Minibinder design against translation initiation factor IF-3

The target is translation initiation factor IF-3 from a bacterium of the Patescibacteria group, and the sequence used may be only one domain of the protein. The site combines a patch of β-strands and loops with the N-terminal helix and a later helix rich in charged residues.

Target sequence: MFFSLLKKLKINNQITAPELRVADETGQQIGIMSRDEALKLAKEKGLDLIEFAPMAKPPVARIMDYGKYAYREEKEGRKQKAKQKRDALKTVRIGLNAGLNDLKTKAEKADEFLEEGLKVQIELMLKGRAKYQKAFSDLGKQKVEEFLKLITVPIKLISELKKQPKGFNVTIVKQ

Starting binder, a helical miniprotein of 64 residues: MSEEEQEEEFEMMFEQSLEAWKLGMLTDEEQKDLIKQYKKKFPNVSEAYKKAKKEFKEEIKKFR

In silico complex, binder last:
Amino acid sequence: MFFSLLKKLKINNQITAPELRVADETGQQIGIMSRDEALKLAKEKGLDLIEFAPMAKPPVARIMDYGKYAYREEKEGRKQKAKQKRDALKTVRIGLNAGLNDLKTKAEKADEFLEEGLKVQIELMLKGRAKYQKAFSDLGKQKVEEFLKLITVPIKLISELKKQPKGFNVTIVKQ
Amino acid sequence: MSEEEQEEEFEMMFEQSLEAWKLGMLTDEEQKDLIKQYKKKFPNVSEAYKKAKKEFKEEIKKFR
Repeated sequence: MFFSLLKKLKINNQITAPELRVADETGQQIGIMSRDEALKLAKEKGLDLIEFAPMAKPPVARIMDYGKYAYREEKEGRKQKAKQKRDALKTVRIGLNAGLNDLKTKAEKADEFLEEGLKVQIELMLKGRAKYQKAFSDLGKQKVEEFLKLITVPIKLISELKKQPKGFNVTIVKQ
Repeated sequence: MSEEEQEEEFEMMFEQSLEAWKLGMLTDEEQKDLIKQYKKKFPNVSEAYKKAKKEFKEEIKKFR
């Protein structure tokens, strides 16, 4: 889970490093200066001094309005969360012997994940002796194909339905 | 600190220094070194570390 970094940034008097690499409000490098010089410069501009890279040598800081920075970071965090959610993968497992009601329940879960913008991996595991028998392998493939038809959200396959030593696997997304 | 908290802290520090790098305040080598230092500080963040290295590599291609 991504969380906001705003409460953990050191600003103004919270900054303890004796020297800083400073950029101005436009992002242009000003240079290396003492903390006190950087604070004075920020005050003269009516802005704040914000420490970005505390582990750099010397730490990197920027002079800008904290409220403006905080708003920008909140906006970018929303974009990053949406992007991160789109890349997340959820696995829905189905059994070779699953009945129609069980498959419908799991298809409803797959629909929910797809509506959220998630990738869904459908996995059927062949267990015990079944993984060595061609008849059960053919049934497994058929079962996955049947399950895909129960999904009501429009889908796009982003992987082929492949037989693997342990069973079958396919990944889908909302079209 | 939990593994989840370490992942979050690593990601925070990476994003902060990446922004500094985008402004030209850090060299490529300095950012690479910082990513290694973050991994040393938070040793249980293998997924965030892999993601950060990949993301920085992509950013270098974009900003060359």

On the target, the strands contribute Arg21, Val22, Ala23, Phe52, Ala53, Val60 and Arg62, with Gln29, Met55 and Ala56 in nearby loops. Leu5 and Lys8 lie in the N-terminal helix, and Tyr69, Arg72 and Glu73 in the later one. The binder meets this surface with its first two helices and the loop between them.

The structures and effects on binding described here are presumably sensible estimates, but all are computed and none has been measured. Each step mutates the best design so far and is compared with it.

Step 1. E19N replaces an acid in the binder's first helix with a shorter, neutral amide. Glu19 rests against the target's Phe52 and lies near the like charge of its Glu73. The variant underperforms in silico and is dropped. It cannot be placed on the target with confidence, so there are no new contacts to interpret. Any relief from repulsion seems to be outweighed by the loss of glutamate's reach or charge.

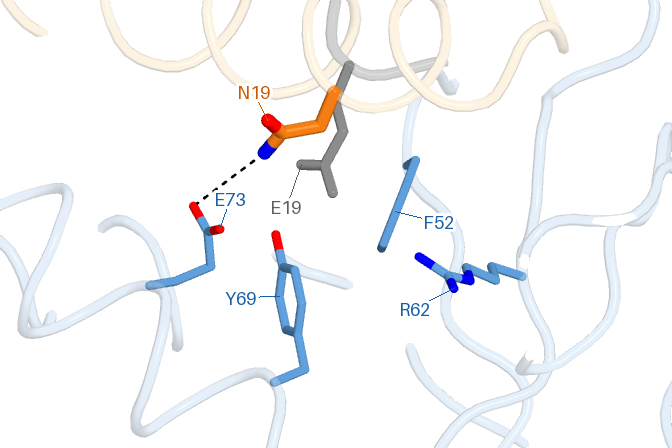
E19N near the target's Phe52, Arg62, Tyr69 and Glu73, with the old side chain in gray, the new one in orange and target residues in blue. These views use one predicted model apiece and draw its polar contacts as dashes; the description keeps to bonds found in a majority of the models.

Step 2. S17A and E19V put small nonpolar residues into the first helix. Ser17 only grazes the target's Phe52 and Ala53, while Glu19 lies on Phe52, close to Glu73. In silico the pair underperforms the starting design by a wide margin and is discarded. No reliable binding pose emerges. The mutations cannot be separated, though step 1 casts suspicion on the loss of Glu19, and β-branched valine is also a poorer helix former.

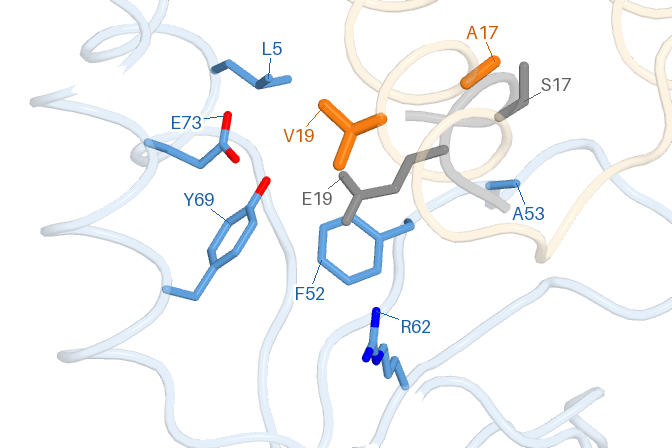
S17A and E19V, with target residues including Phe52, Ala53, Arg62 and Glu73.

Step 3. E9M and Q16N alter the part of the first helix that faces the target's N-terminus. Binder Glu9 forms a salt bridge with target Lys8, and binder Gln16 touches target Leu5 and Leu9. This combination outperforms the starting design in silico, and both mutations are carried forward. Met9 lies against the target's Leu5 and Lys8, while Asn16 contacts its Phe52 and hydrogen-bonds to its Tyr69. Elsewhere on the binder, Glu8 reaches target Leu5, and Glu19 is no longer near target Glu73. Nonpolar packing and a well-placed amide plausibly repay the lost salt bridge, but neither mutation can be credited alone.

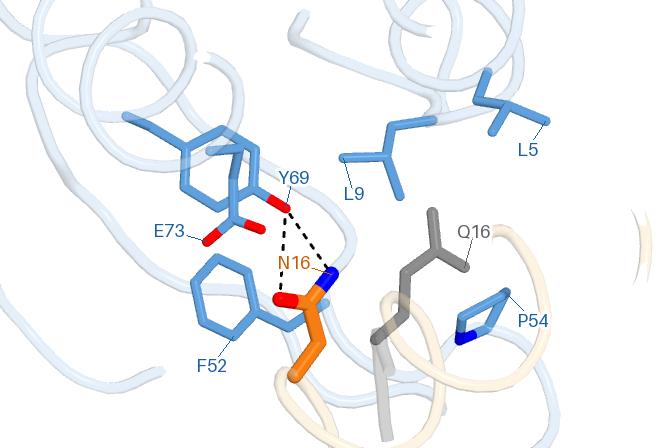
Q16N among the target's Leu5, Leu9, Phe52 and Tyr69.

Step 4. Q37M swaps an amide for a thioether in the binder's second helix, where Gln37 leans on the target's Met55. The result in silico is essentially a tie, so glutamine stays. Met37 touches the same target residue. The contact probably calls only for a side chain of about this length, with little reward for making it more hydrophobic.

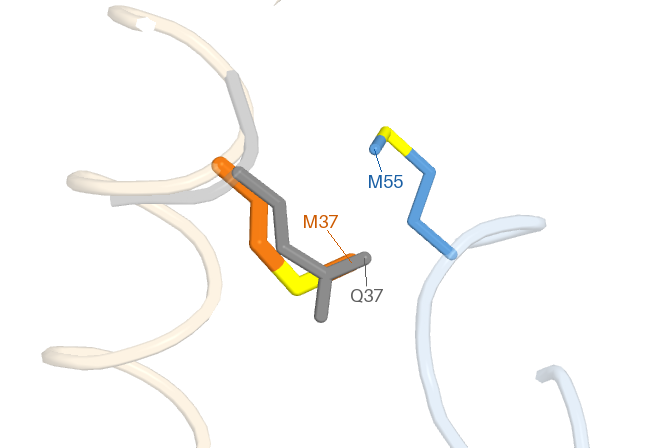
Q37M beside the target's Met55.

Step 5. L26K introduces a positive charge into the loop between the binder's first two helices. Leu26 sits against the target's Val60. With lysine here, the design heavily underperforms in silico and is set aside. Its position on the target becomes uncertain. A likely explanation is that a charged side chain is costly to bury against valine, and the nearby target Arg21 may repel it as well.

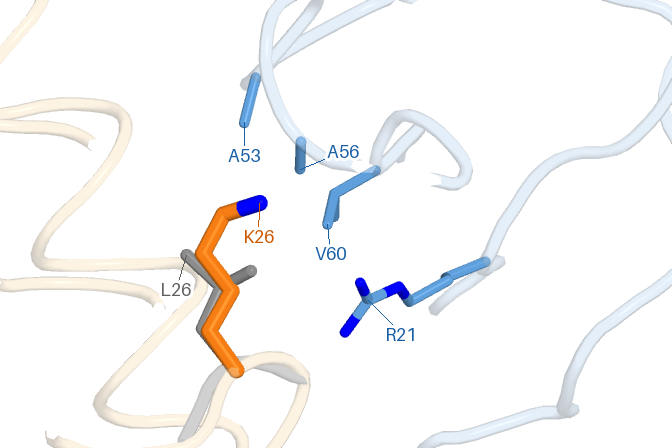
L26K with the target's Arg21, Ala53, Ala56 and Val60.

Step 6. E4Y adds an aromatic ring near the binder's N-terminus, and G24N gives a loop glycine a side chain. Glu4 just brushes the target's Lys81, and Gly24 hydrogen-bonds through its backbone to the target's Gln29. The variant runs level with the best design so far in silico, and neither mutation is kept. Tyr4 finds no lasting partner, while Asn24 preserves the backbone bond. That bond needs no particular side chain, and asparagine often tolerates the backbone angles that glycine adopts in turns.

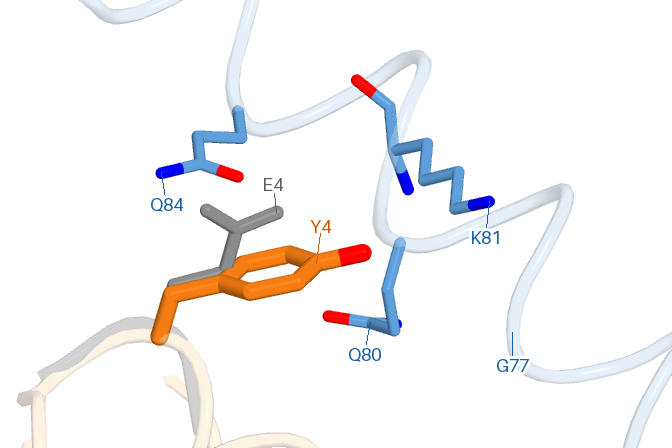
E4Y with the target's Gly77, Gln80, Lys81 and Gln84.

Step 7. E4A trims the binder's Glu4, with its faint contact to target Lys81, down to a methyl group. Performance in silico hardly moves, and glutamate is retained. Ala4 makes no consistent contact with the target. Together with the tyrosine in step 6, this suggests that position 4 contributes little to predicted binding.

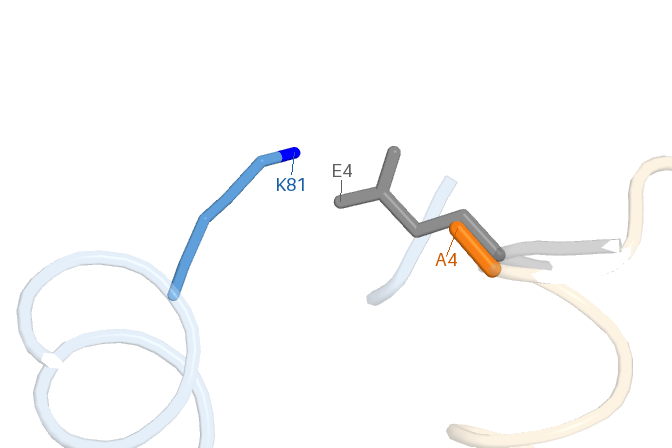
E4A near the target's Lys81.

Step 8. K39L exchanges a charged residue for a hydrophobic one in the second helix. Binder Lys39 has no regular partner on the target. In silico the two designs are about even, so the mutation is left out. Leu39 does not engage the target either, and a hydrophobic side chain presumably adds nothing to the interface when it has no surface to cover.

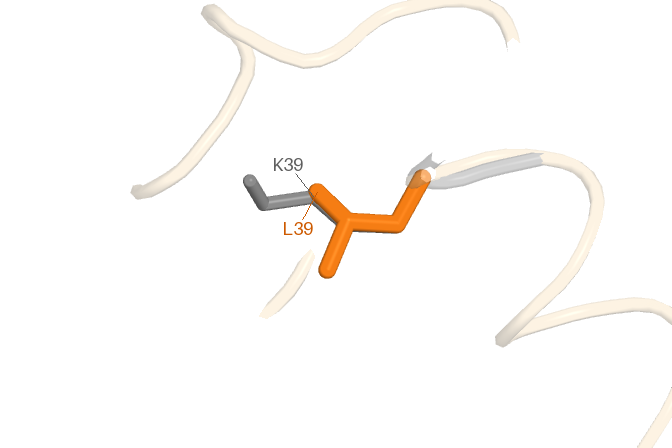
K39L, with no target residue close enough to be drawn.

Step 9. M13W and E15N enlarge one residue of the first helix and neutralize another. Met13 contacts the target's Met55, and Glu15 sits close to the like-charged target Glu73. The double mutant neither outperforms nor underperforms in silico and is not adopted. Neither Trp13 nor Asn15 holds a stable contact with the target. Lost packing and relieved repulsion may cancel out, or both effects may simply be small.

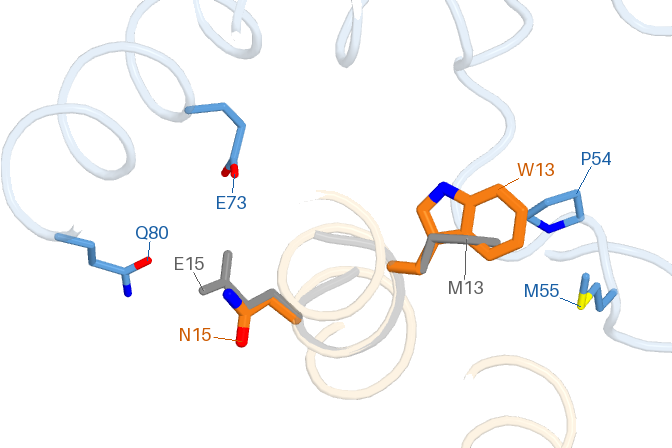
M13W and E15N with the target's Pro54, Met55, Glu73 and Gln80.

Step 10. E19N returns, now in the design that carries Met9 and Asn16. Here binder Glu19 lies on the target's Phe52 and forms salt bridges with its Arg62 and Arg72. Asparagine again underperforms in silico, and Glu19 remains. Asn19 keeps no persistent contact with the target. It is probably too short to cover the ring, and it has no negative charge to offer the arginines.

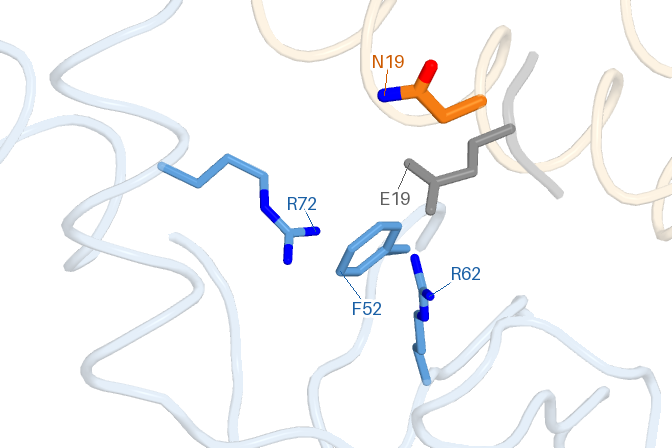
E19N with the target's Phe52, Arg62 and Arg72.

Step 11. L34F places a larger, rigid side chain in the second helix, where Leu34 nestles against the target's Met55 and Ala56. The mutant underperforms severely in silico and is rejected. No dependable complex is predicted. Both residues are hydrophobic, so size or shape is the likelier problem: the ring may not fit against the target loop, or it may disturb the packing of the binder's own helices.

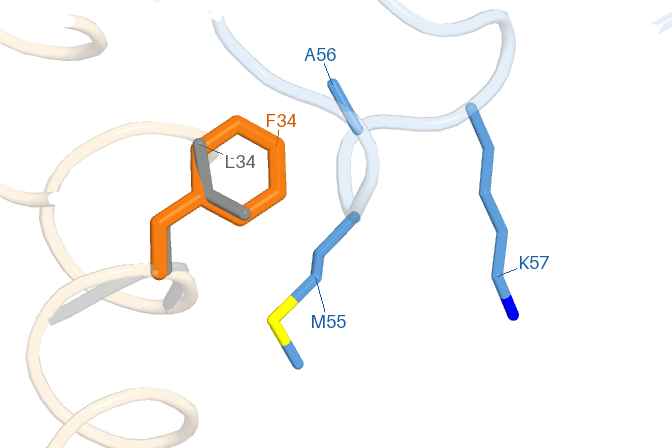
L34F next to the target's Met55, Ala56 and Lys57.

Step 12. E8F replaces an acid with an aromatic residue early in the first helix. Binder Glu8 touches the target's Leu5. In silico, this change outperforms the best design so far, and it is carried forward. Phe8 settles among the target's Phe2, Leu5, Leu6 and Gly77. The binder also gains contacts from Glu5 to target Leu5 and from Lys41 to target Met55. The nonpolar face of the target's N-terminal helix appears to suit a broad ring much better than a carboxylate.

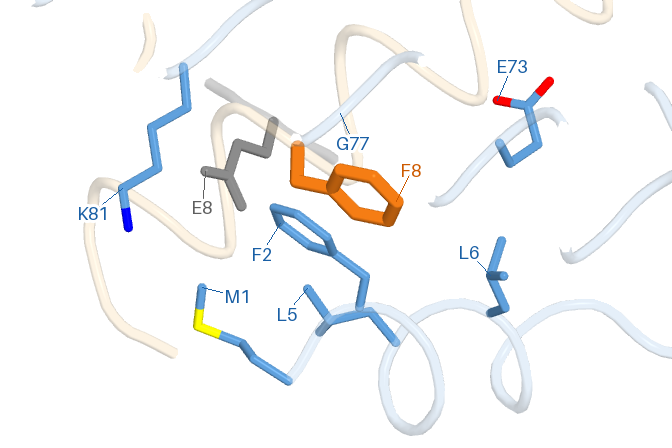
E8F with target residues including Phe2, Leu5, Leu6 and Gly77.

Step 13. M25E puts an acid in the binder's loop, and E30Y removes one from its second helix. Met25 spreads over the target's Arg21, Val22, Ala23, Gln29 and Val60, and its backbone hydrogen-bonds to Arg21. Glu30 forms a salt bridge with that same arginine. Together the mutations underperform drastically in silico, and both are abandoned. The variant has no trustworthy docked pose. Burying a charge on a largely nonpolar patch and breaking the salt bridge could each be harmful, and this step cannot apportion the damage.

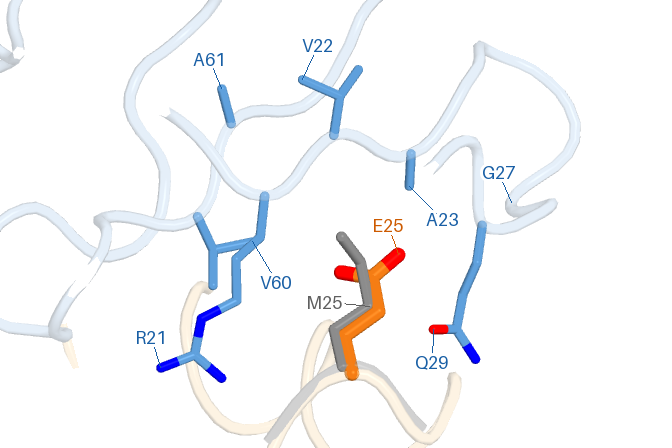
M25E with target residues including Arg21, Val22, Ala23, Gln29 and Val60.

Step 14. A20V adds two methyl groups to a small residue of the first helix. Binder Ala20 contacts the target's Val60. Valine outperforms alanine in silico and joins the best design so far. Val20 keeps the Val60 contact and extends to the target's Phe52 and Arg62, although binder Met12 loses touch with target Leu9. The added bulk probably fills space over the strands that alanine leaves empty.

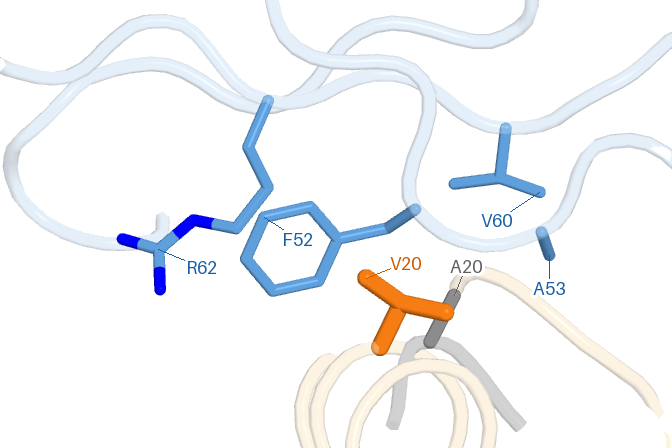
A20V against the target's Phe52, Ala53, Val60 and Arg62.

Step 15. E19L puts a hydrophobic, helix-friendly residue in place of binder Glu19, which still covers the target's Phe52 and pairs with its Arg62 and Arg72. The variant underperforms sharply in silico and goes no further. The prediction no longer settles on a binding pose. Leucine should suit both a helix and a neighboring aromatic ring, so the missing charge is the most likely cause. That reading also fits the asparagine and valine variants.

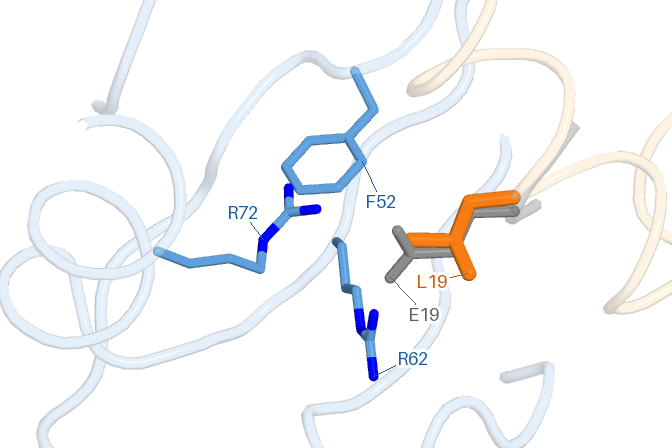
E19L beside the target's Phe52, Arg62 and Arg72.

Step 16. L23M substitutes a more flexible nonpolar side chain at the end of the first helix. Binder Leu23 lies against the target's Gly27 and Arg62, with a backbone hydrogen bond to its Gln29. There is no appreciable difference in silico, and leucine stays. Met23 reproduces these contacts, while binder Val20 slips away from target Arg62. The position seems to accept either of these similarly sized side chains.

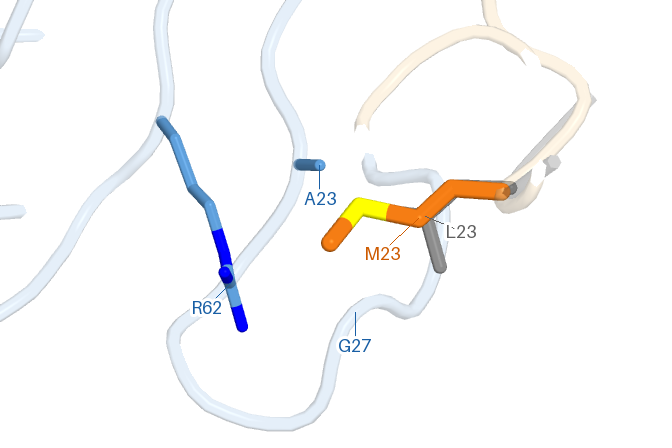
L23M with the target's Ala23, Gly27 and Arg62.

Step 17. M12L and E15R introduce a branched side chain and reverse a charge in the first helix. Met12 touches the target's Leu6, and Glu15 remains near the target's negatively charged Glu73. The pair outperforms the best design so far in silico, and both mutations are kept. Leu12 contacts the target's Leu6, Leu9 and Glu73. Arg15 forms a salt bridge with Glu73 and lies along target Glu76. Turning repulsion into attraction is a plausible source of the gain, given that a neutral residue at position 15 brings none in step 9. Both steps change a second residue, however, and the broader packing of Leu12 could matter as much.

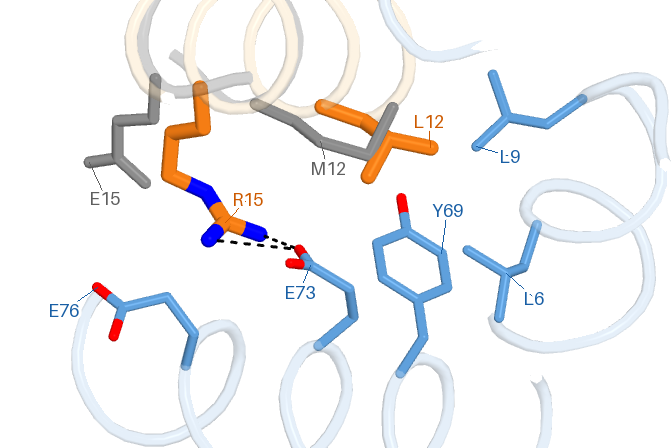
M12L and E15R with the target's Leu6, Leu9, Tyr69, Glu73 and Glu76.

Step 18. M25L changes the binder's loop, and S46E adds an acid to its third helix. Met25 covers the target's Arg21, Val22, Ala23, Gln29 and Val60, while Ser46 has no stable contact with the target. The variant roughly matches the best design so far in silico, and the mutations are not taken up. Leu25 retains the same contacts, including the backbone hydrogen bond to Arg21, and Glu46 stays clear of the interface. Read alongside step 13, this suggests that position 25 depends on nonpolar bulk more than on methionine itself.

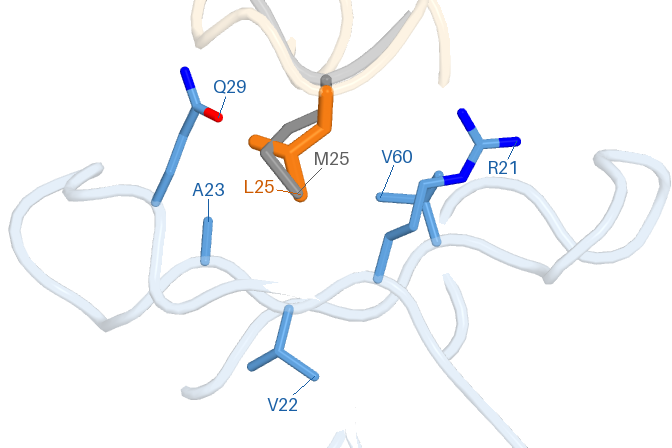
M25L with the target's Arg21, Val22, Ala23, Gln29 and Val60.

The best design overall comes from step 17 and carries E8F, E9M, M12L, E15R, Q16N and A20V, all in the first helix. It outperforms the starting design by a large margin in silico, and its interface is predicted with confidence.

Final binder sequence: MSEEEQEFMFELMFRNSLEVWKLGMLTDEEQKDLIKQYKKKFPNVSEAYKKAKKEFKEEIKKFR

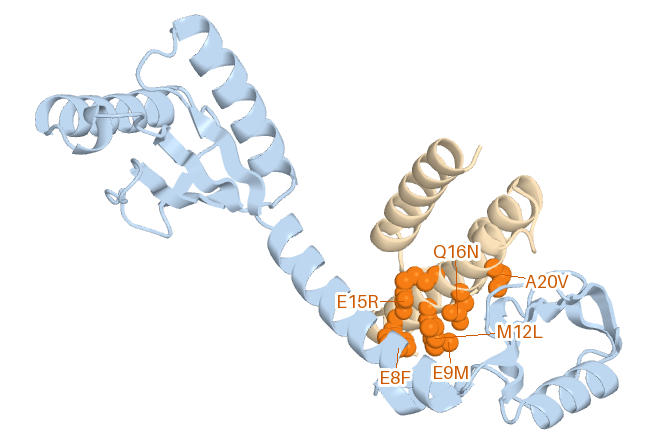
The final complex, with the target in pale blue, the binder in pale orange and side chains that differ from the start as orange spheres.

For this target, the predictions favor a binder helix that matches nonpolar and charged patches in turn. Against the target's N-terminal helix, they favor an aromatic residue at binder position 8 and nonpolar side chains at 9 and 12. Further along, Arg15 pairs with target Glu73, Asn16 hydrogen-bonds to target Tyr69, and Glu19 bridges target Arg62 and Arg72. The support for positions 9, 12, 15 and 16 comes from paired mutations, whereas Phe8, Glu19 and Val20 are each backed by single changes.

Over the target's strands, the predictions favor valine at binder position 20, leucine or methionine at 23 and 25, and leucine at 26. They also favor keeping binder Leu34 against target Met55 and Ala56 and, less certainly, Glu30 paired with target Arg21. The changes to avoid are removing the acid at 19, placing a bulky ring at 34, and putting charge at 26 or probably at 25. The substitutions tried at binder positions 4, 24, 37, 39 and 46 make little difference to predicted binding.